The chemical problem at this site is that greasy and charged groups share one surface. The target, a WapI family immunity protein from Bacteroidota, presents tryptophan, methionine and other hydrophobic side chains among aspartates and glutamates, largely on loops. A binder has to cover the former without leaving the latter buried and unpaired.

The target sequence is MILKGDIGKLEIRVLKRSNSETDDYWDGNWLESEIRIDVPGFNTLYGTNLRVDDLQTFYKKLTGLQSGNINEAEFITMEEGLHLHCELVANGLIECKGKANNNTGNSLDFRLQTDLSSLHIFVNELKTILKSYPLVGSLE

The starting design, a 63-residue helical minibinder, is MSERDRRLSRRLFYQLAHKAKQKREAGELTEDVKAYLISEGEKVAKEYGDEELLNFFIRWVNR

Predicted complex (target, then binder):
Amino acid sequence: MILKGDIGKLEIRVLKRSNSETDDYWDGNWLESEIRIDVPGFNTLYGTNLRVDDLQTFYKKLTGLQSGNINEAEFITMEEGLHLHCELVANGLIECKGKANNNTGNSLDFRLQTDLSSLHIFVNELKTILKSYPLVGSLE
Amino acid sequence: MSERDRRLSRRLFYQLAHKAKQKREAGELTEDVKAYLISEGEKVAKEYGDEELLNFFIRWVNR
């Protein structure tokens, strides 16, 4: 899924479940993933582990941001591989601030400004990922 | 609860669940061990206010 900004982009690629052999909530919801960030002066591509439940929470927050029910949406990963904060700063404009951590002692702080139409595309791509990787091990 | 607190709470409960799974695989997940892990989870919930995740953890460990 790609968040396009005015002068850069963030791509989150979900590759597969890390532990496809289990339906346990704690181990079965890990996703092998890649992060690509292209901003002026800096480009990075690194592997990270994401969780289905963190992506679900982010989807809910982004939907609230699109509807105007909330003014910000934050994505924080359990292993800190990516932190993203998106805030409505003007009608139709969204400021995104992020921190990328590649687990080697190196990190990148970055900024993107995007709009509601680009966010809508990103949210729809996130929805497709969540359909492909449903939460497992919920005790309903 | 802030998103940072939610993250820290989830990380701590993940560690407790990992301990419970190790004990279960070894045949050592006794009622005393479950009670200990639940009491540790209660301390996490008191610190971060994450009662929903605590309740899930209690149901999960007793499954």
């Amino acid at each position: 899924m790609i968040l396009k900004g005015d002068i850069g982009k963030l791509e989150i690629r979900v590759l597969k479940r890390s532990n496809s052999e289990t339906d346990d909530y704690w181990d079965g919801n890990w996703l092998e993933s890649e992060i690509r960030i292209d901003v002026p002066g800096f480009n990075t591509l690194y592997g990270t582990n994401l969780r289905v439940d963190d992506l679900q929470t982010f989807y809910k927050k982004l939907t609230g941001l699109q509807s105007g029910n909330i003014n910000e949406a934050e994505f924080i990963t359990m292993e800190e591989g990516l932190h993203l904060h998106c805030e409505l700063v003007a009608n139709g404009l969204i400021e995104c601030k992020g921190k990328a951590n590649n687990n080697t002692g190196n990190s990148l702080d970055f900024r993107l400004q995007t709009d509601l139409s680009s966010l809508h595309i990103f949210v729809n791509e996130l929805k497709t990922i969540l359909k492909s990787y449903p939460l497992v091990g919920s005790l309903e | 609860m802030s998103e940072r607190d939610r993250r820290l709470s989830r990380r701590l409960f993940y560690q407790l669940a990992h301990k419970a799974k190790q004990k279960r695989e070894a045949g050592e997940l006794t009622e005393d061990v479950k009670a200990y892990l639940i009491s540790e989870g209660e301390k996490v919930a008191k610190e971060y206010g994450d009662e929903e995740l605590l309740n899930f953890f209690i149901r999960w460990v007793n499954r």

All structures and outcomes here are predictions, with no measured affinities behind them. Initially, the binder's helix 1 runs from the target's Lys61 past Asp53, Asp54 and Met78 to Trp26, which helix 3 also touches. Mutations are always in the binder, and each trial is compared with the template, meaning the best design so far.

Trial 1, E52F/F56S, is predicted to be very harmful. The binder's Phe56 lies against the target's Tyr25, Trp26, Ser138 and Leu139, while Glu52 has no steady partner. The variant cannot be placed reliably, so there are no new contacts to show which mutation is responsible.

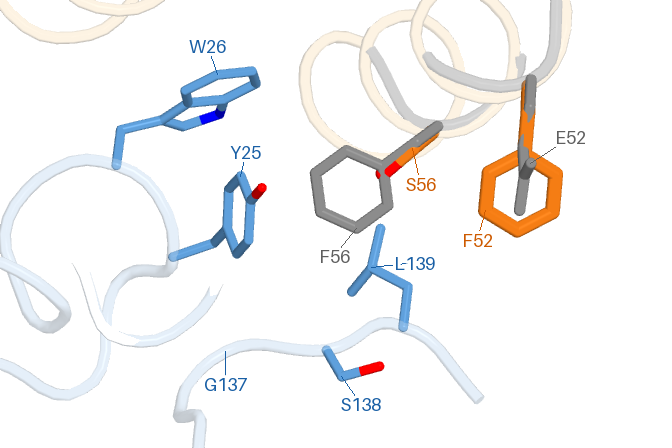
E52F/F56S laid onto the template's pose near the target's Tyr25, Trp26 and Leu139, with old side chains gray, new ones orange and target residues blue. The close-ups each come from a single predicted structure, whose polar contacts are dashed; only those that persist from model to model count as bonds in the text.

Trial 2, H18K/W60Y, is computed to be strongly favorable. The binder's His18 had no steady contact, whereas Lys18 forms a salt bridge with the target's Glu79. Tyr60 keeps the old tryptophan's contact with the target's Trp26 but hydrogen-bonds to Asp27 instead of Asp24. Both plausibly suit this acidic surface, though the pose also shifts, separating the binder's Arg7 from the target's Glu80. Both mutations enter the template.

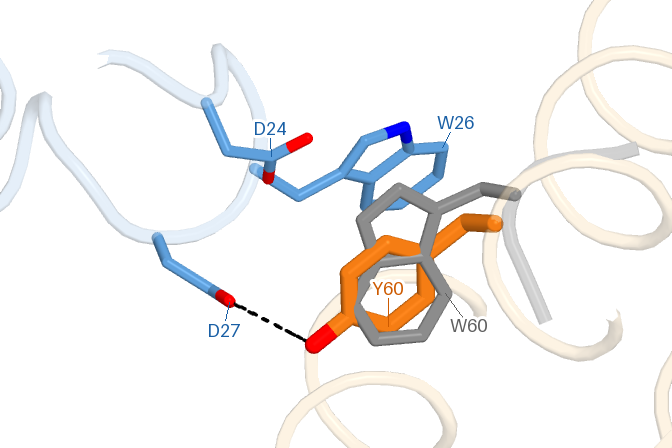
W60Y beside the target's Asp24, Trp26 and Asp27, with the old binder laid onto the new pose.

With R10F/F56Y, trial 3 is much less likely to bind, by the model. The binder's Arg10 pairs with the target's Asp53 and Asp54, despite sitting near the like-charged Arg51. Phe10 trades those salt bridges for contact with the target's Tyr25, Trp26, Arg51 and Met78, and Tyr56 hydrogen-bonds to Asp24 and the nearby backbone. The new Lys18 bridge disappears, however, which may be part of the cost.

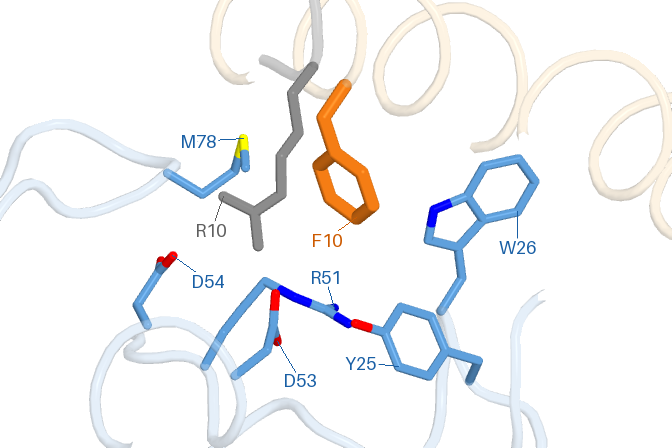
R10F among the target's Tyr25, Trp26, Arg51, Asp53, Asp54 and Met78.

Trial 4 brings Y14F/F57I and is predicted to be very harmful. In the template, Tyr14 rests against the target's Trp26, Arg51 and Met78, and Phe57 touches Trp26. Dropping a hydroxyl and swapping a ring for a branched chain look modest, yet no dependable pose emerges to explain the result.

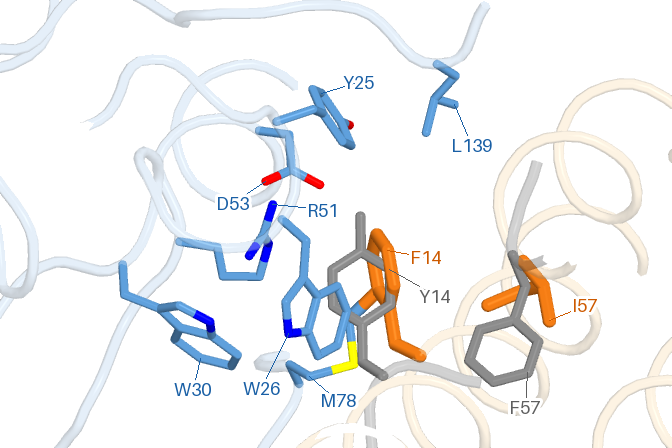
Y14F/F57I near the target's Trp26, Trp30, Arg51 and Met78.

In trial 5, F13L/F57I is computed to be strongly unfavorable. Both of these binder phenylalanines touch the target's Trp26, and again the variant has no trustworthy pose. Smaller aliphatic chains may cradle the indole less well, although F57I, shared with the previous trial, could account for both results.

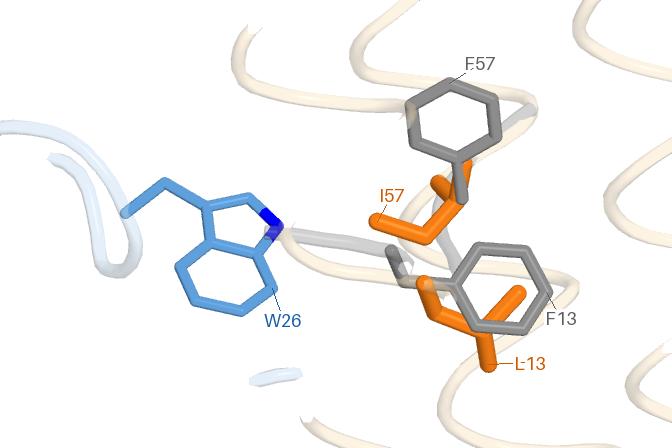
F13L/F57I around the target's Trp26.

Trial 6, A17L/F57L, makes binding far less likely, by the model. Leu17 touches the target's Trp26 as alanine did, but Leu57 no longer does, and the binder's Phe13 loses it too. The Lys18 salt bridge also goes. Extra bulk at 17 may displace the indole, or the missing ring at 57 may leave it unsupported.

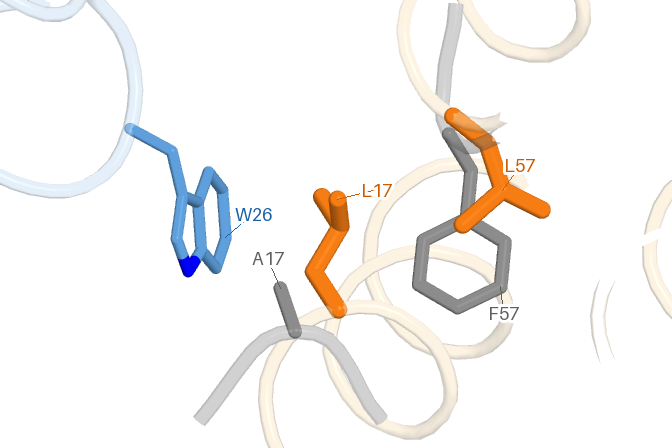
A17L/F57L beside the target's Trp26.

The R10F/F57Y pair in trial 7 is predicted to be harmless, with no real gain, so the template stays. Phe10 again gives up the aspartate bridges and lies against the target's Trp26, Arg51 and Met78, while Tyr57 has no steady contact. The pose shifts, bringing the binder's Arg7 onto the target's Met78 and Glu80, which may compensate. Arg10 is therefore replaceable in at least one setting.

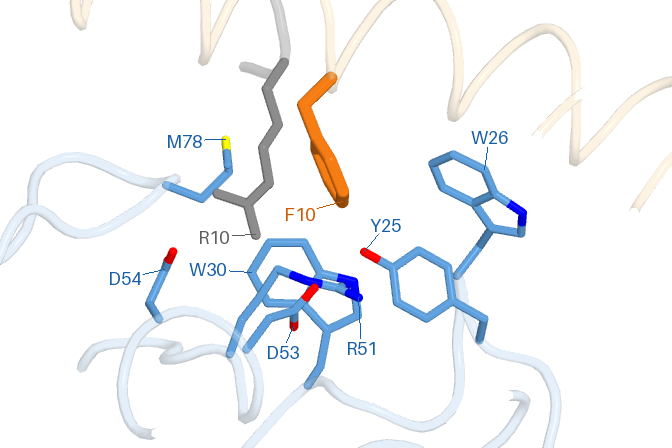
R10F with the target's Trp26, Arg51, Asp53, Asp54 and Met78.

Trial 8, R10V/Y60F, is computed to be highly unfavorable. Valine cannot make Arg10's salt bridges or offer a ring's broad surface, and phenylalanine lacks the hydroxyl that Tyr60 presents to the target's Asp27. Either could matter, but the model finds no convincing placement to inspect.

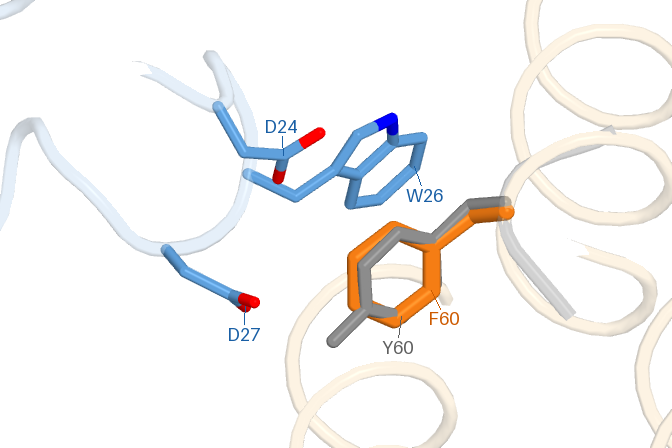
Y60F laid onto the template's pose beside the target's Asp24, Trp26 and Asp27.

For trial 9, R10W/K21H, the predicted harm is large. A bulky indole replaces the arginine facing the target's Asp53 and Asp54, and a shorter, mostly neutral histidine replaces the lysine against Asp27. With the pose uncertain, crowding and lost positive charge remain guesses.

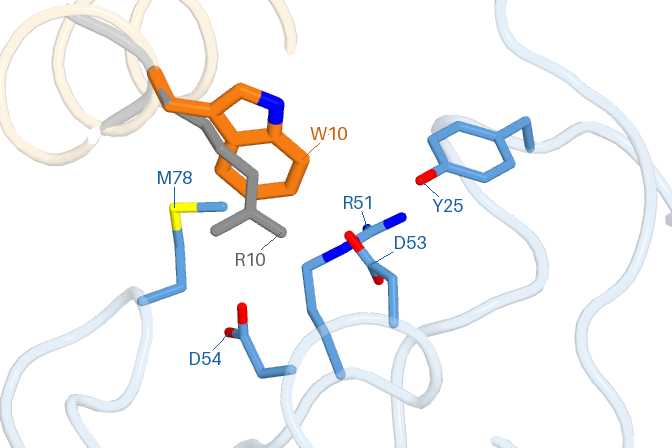
R10W laid onto the template's pose near the target's Arg51, Asp53, Asp54 and Met78.

Trial 10, R10E/K21I, is far less likely to bind, by the model. Glutamate might complement the target's Arg51, but it would also face Asp53 and Asp54, while isoleucine removes a positive charge beside Asp27. Repulsion is a reasonable inference, though no reliable pose supports it.

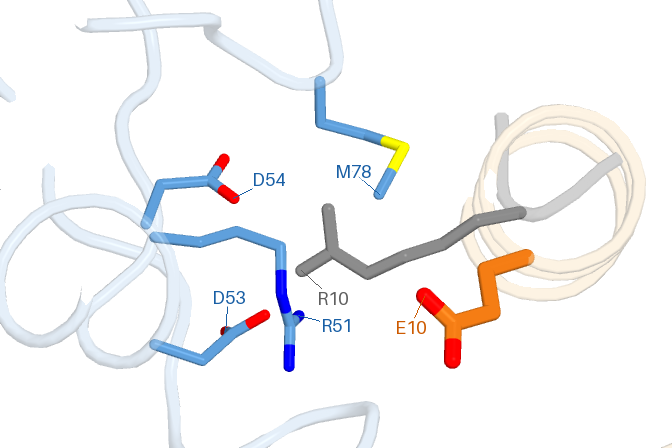
R10E near the target's Arg51, Asp53, Asp54 and Met78.

Trial 11, Y14L/F56S, is predicted to be helpful. Leu14 keeps the tyrosine's contacts with the target's Trp26, Arg51 and Met78 and adds Trp30, suggesting a better fit. Phe56 had been lying against the target's Leu139 and Glu140; Ser56 hydrogen-bonds to Trp26 and the Leu139 backbone, which the binder's Arg59 now reaches too. F56S also appeared in trial 1, so its effect evidently depends on context or was masked there. Both mutations carry forward.

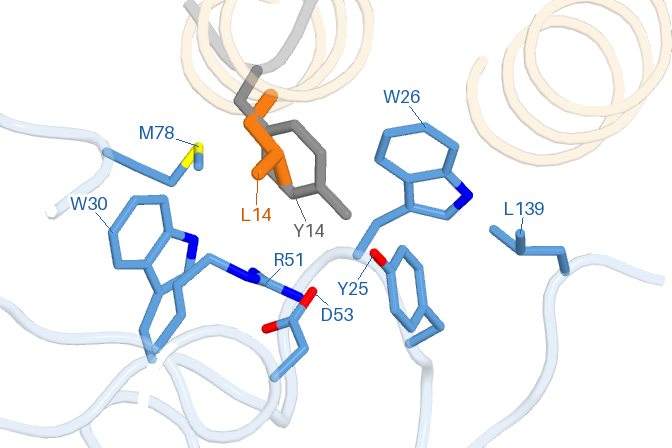
Y14L among the target's Trp26, Trp30, Arg51 and Met78.

In trial 12, R10Q/Y60F is computed to be very unfavorable. Gln10 only grazes the target's Tyr25, abandoning the aspartates and Met78, although the binder's Arg7 picks up Asp54. Phe60 remains against the target's Trp26 and Asp27 without the hydrogen bond. The binder's Leu14 also loses the target's Trp30, so the disturbance spreads beyond the mutated positions.

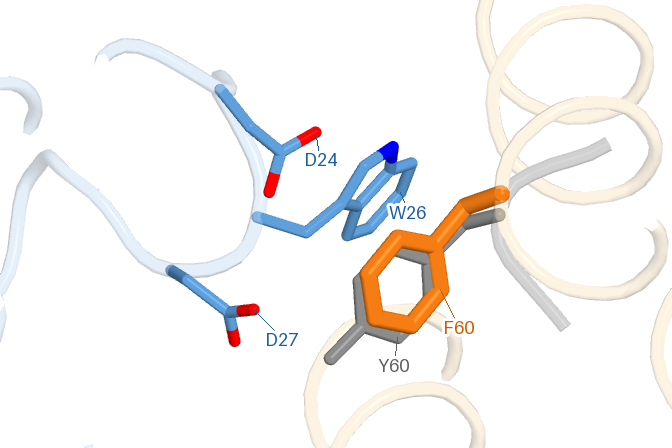
Y60F beside the target's Asp24, Trp26 and Asp27.

Trial 13, L14Y/Y60F, is predicted to do substantial harm. The restored Tyr14 hydrogen-bonds to the target's Glu79 and touches Trp30 and Met78, but lacks leucine's contacts with Trp26 and Arg51. Phe60 keeps its neighbors while losing the bond to the target's Asp27. A new hydrogen bond in one place apparently cannot offset these losses.

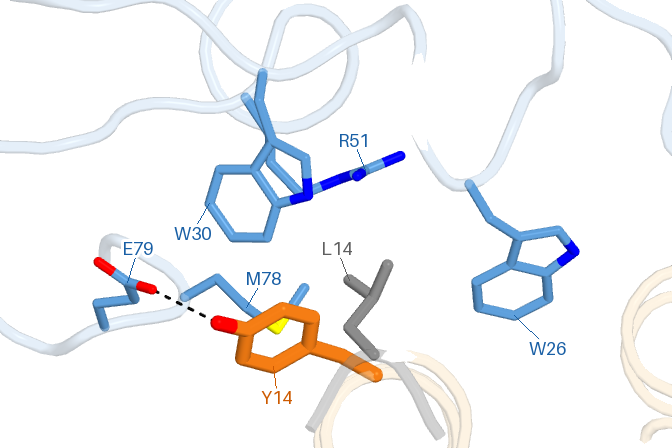
L14Y near the target's Trp26, Trp30, Arg51, Met78 and Glu79.

With E3D/Y60L in trial 14, binding becomes much less likely, by the model. The binder's Glu3 forms a salt bridge with the target's Lys61, which the shorter aspartate only brushes. Leu60 retains the target's Trp26 but loses Asp24 and Asp27. Both replacements seem to lack the reach of the originals, and leucine has no hydrogen-bonding group.

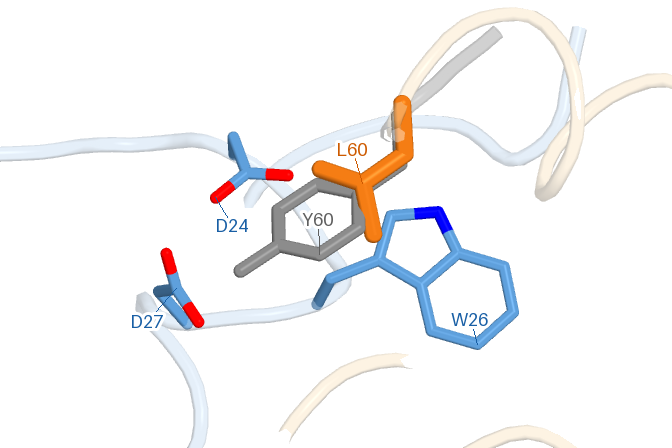
Y60L beside the target's Asp24, Trp26 and Asp27.

Trial 15, R7L/L53R, is computed to be favorable. Leu7 touches the target's Ile76 as arginine did, a natural hydrophobic match. The binder's Arg53 keeps leucine's contacts with the target's Trp26 and Leu139, and arginine can suit an indole ring in acidic surroundings. The binder's Arg11 also gains a hydrogen bond to the target's Thr77 backbone. Contacts change too little to apportion credit, and both mutations join the template.

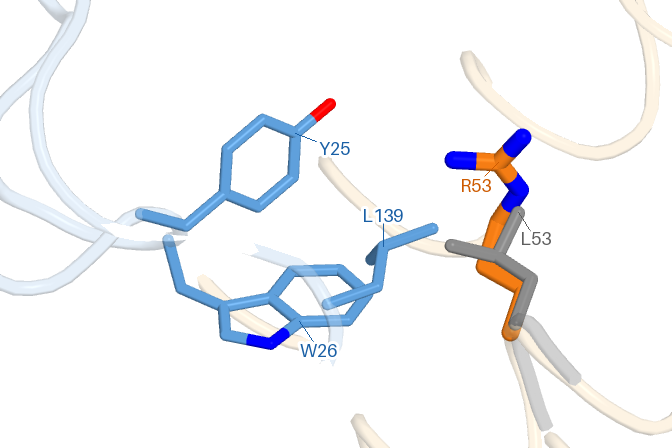
L53R near the target's Tyr25, Trp26 and Leu139.

Trial 16, L7Y/K18F, is predicted to be very harmful. Tyr7 makes only glancing contact with the target's Ile76, and Phe18 exchanges the Glu79 salt bridge for contact with the target's Trp30. The added rings seem poor substitutes for a close aliphatic fit and a charge pair.

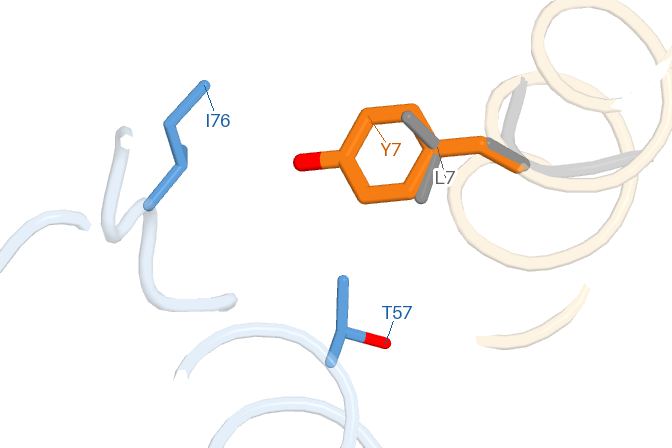
L7Y near the target's Thr57 and Ile76, with the old binder laid onto the new pose.

In trial 17, E3W/Y60F is less likely to bind, by the model, though the drop is smaller than the previous one. Trp3 leaves the target's Lys61 and settles against Ile76, while Phe60 again keeps its neighbors without hydrogen-bonding to Asp27. The new hydrophobic contact may partly repay the lost polar ones.

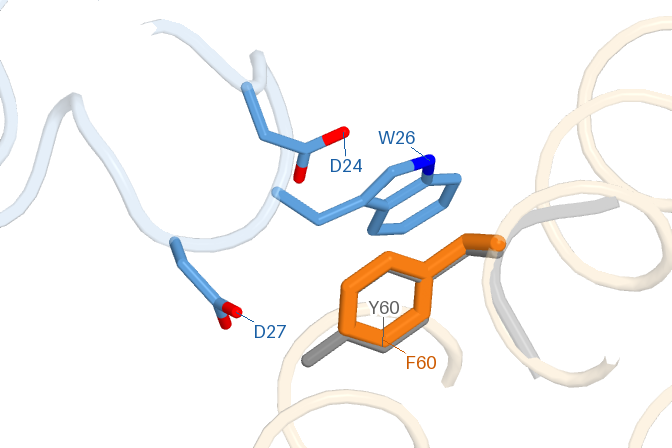
Y60F with the target's Asp24, Trp26 and Asp27.

Trial 18, R11A/R53K, is computed to be strongly unfavorable. The binder's Arg11 bonds to the target's Thr77 backbone, lies along Met78 and pairs with Glu80; alanine keeps only Met78. Lys53 preserves the charge and touches the target's Leu139, but loses Trp26. Arginine's flat guanidinium group may therefore contribute more than charge alone.

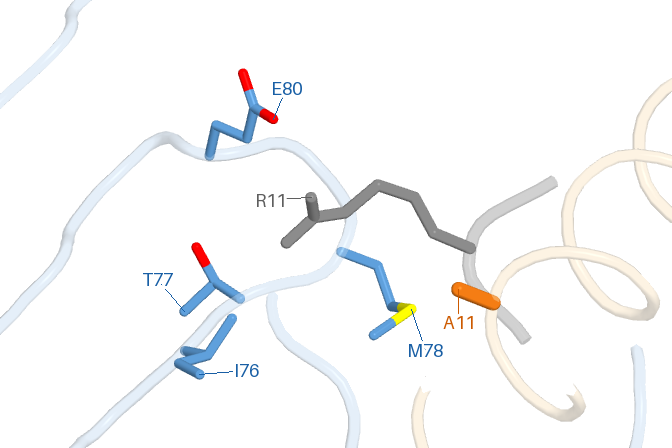
R11A beside the target's Ile76, Thr77, Met78 and Glu80.

For trial 19, L14V/K18N, the prediction is again one of severe harm. Val14 still meets the target's Arg51 and Met78 but reaches neither Trp26 nor Trp30. Asn18 touches Trp30 and gives up the Glu79 bridge. The binder's Glu3 and Leu7 switch to the target's Lys60 and Thr57, suggesting that the start of helix 1 slips.

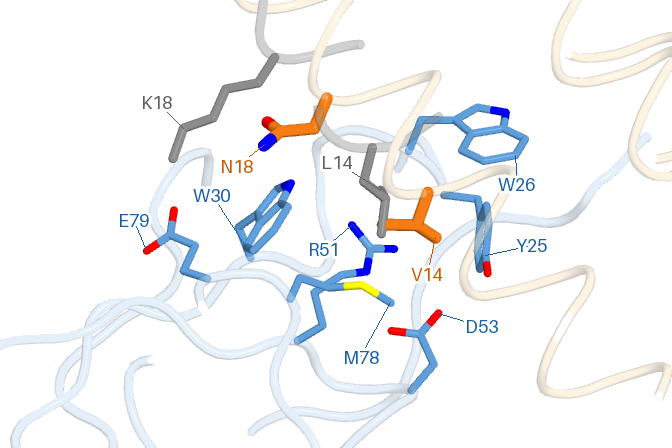
L14V/K18N near the target's Trp26, Trp30, Arg51, Met78 and Glu79.

The best design overall comes from trial 15 and carries R7L/Y14L/H18K/L53R/F56S/W60Y. It has a confidently modelled interface and is predicted to be far more likely to bind than the start.

Its sequence is MSERDRLLSRRLFLQLAKKAKQKREAGELTEDVKAYLISEGEKVAKEYGDEERLNSFIRYVNR

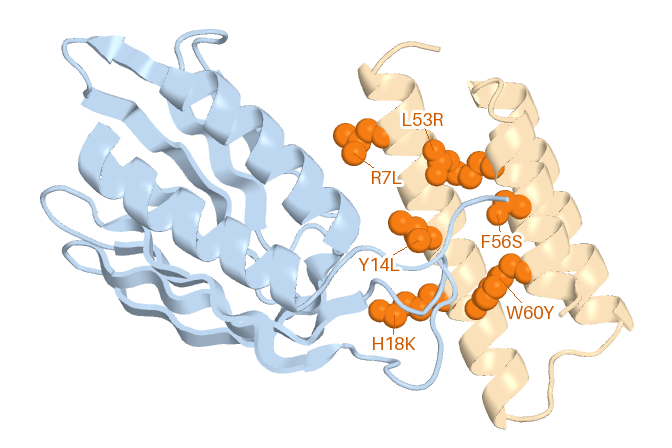
The whole final complex, with the target pale blue, the binder pale orange and side chains that differ from the start shown as orange spheres.

What the predictions favor, bearing in mind that mutations always came in pairs, is first a close enclosure of the target's Trp26. The binder supplies it with Phe13 and Phe57, a small Ala17, Arg53, Ser56 and Tyr60. Leucine at 14 links that tryptophan to the target's Trp30, Arg51 and Met78. Serine at 56, alongside Leu14, lets helix 3 hydrogen-bond to the Leu139 backbone, and leucine at 7 suits the target's Ile76.

Around this center, the model favors long polar side chains matched to the target's charges: Arg10 for Asp53 and Asp54, Arg11 for Glu80 and the Thr77 backbone, Lys18 for Glu79, and Glu3 for Lys61. The binder's Tyr60 hydroxyl and Lys21 meet the target's Asp27, and its Arg63 pairs with Asp24.

The predictions argue against aliphatic replacements at binder position 57, losing the hydroxyl at 60, shortening Leu14, and stripping the charge from 11 or 18. At position 10, only phenylalanine is tolerated in place of arginine, and only with F57Y and a shifted pose. Hydrophobic bulk added at the expense of a salt bridge never brings a predicted gain in these trials.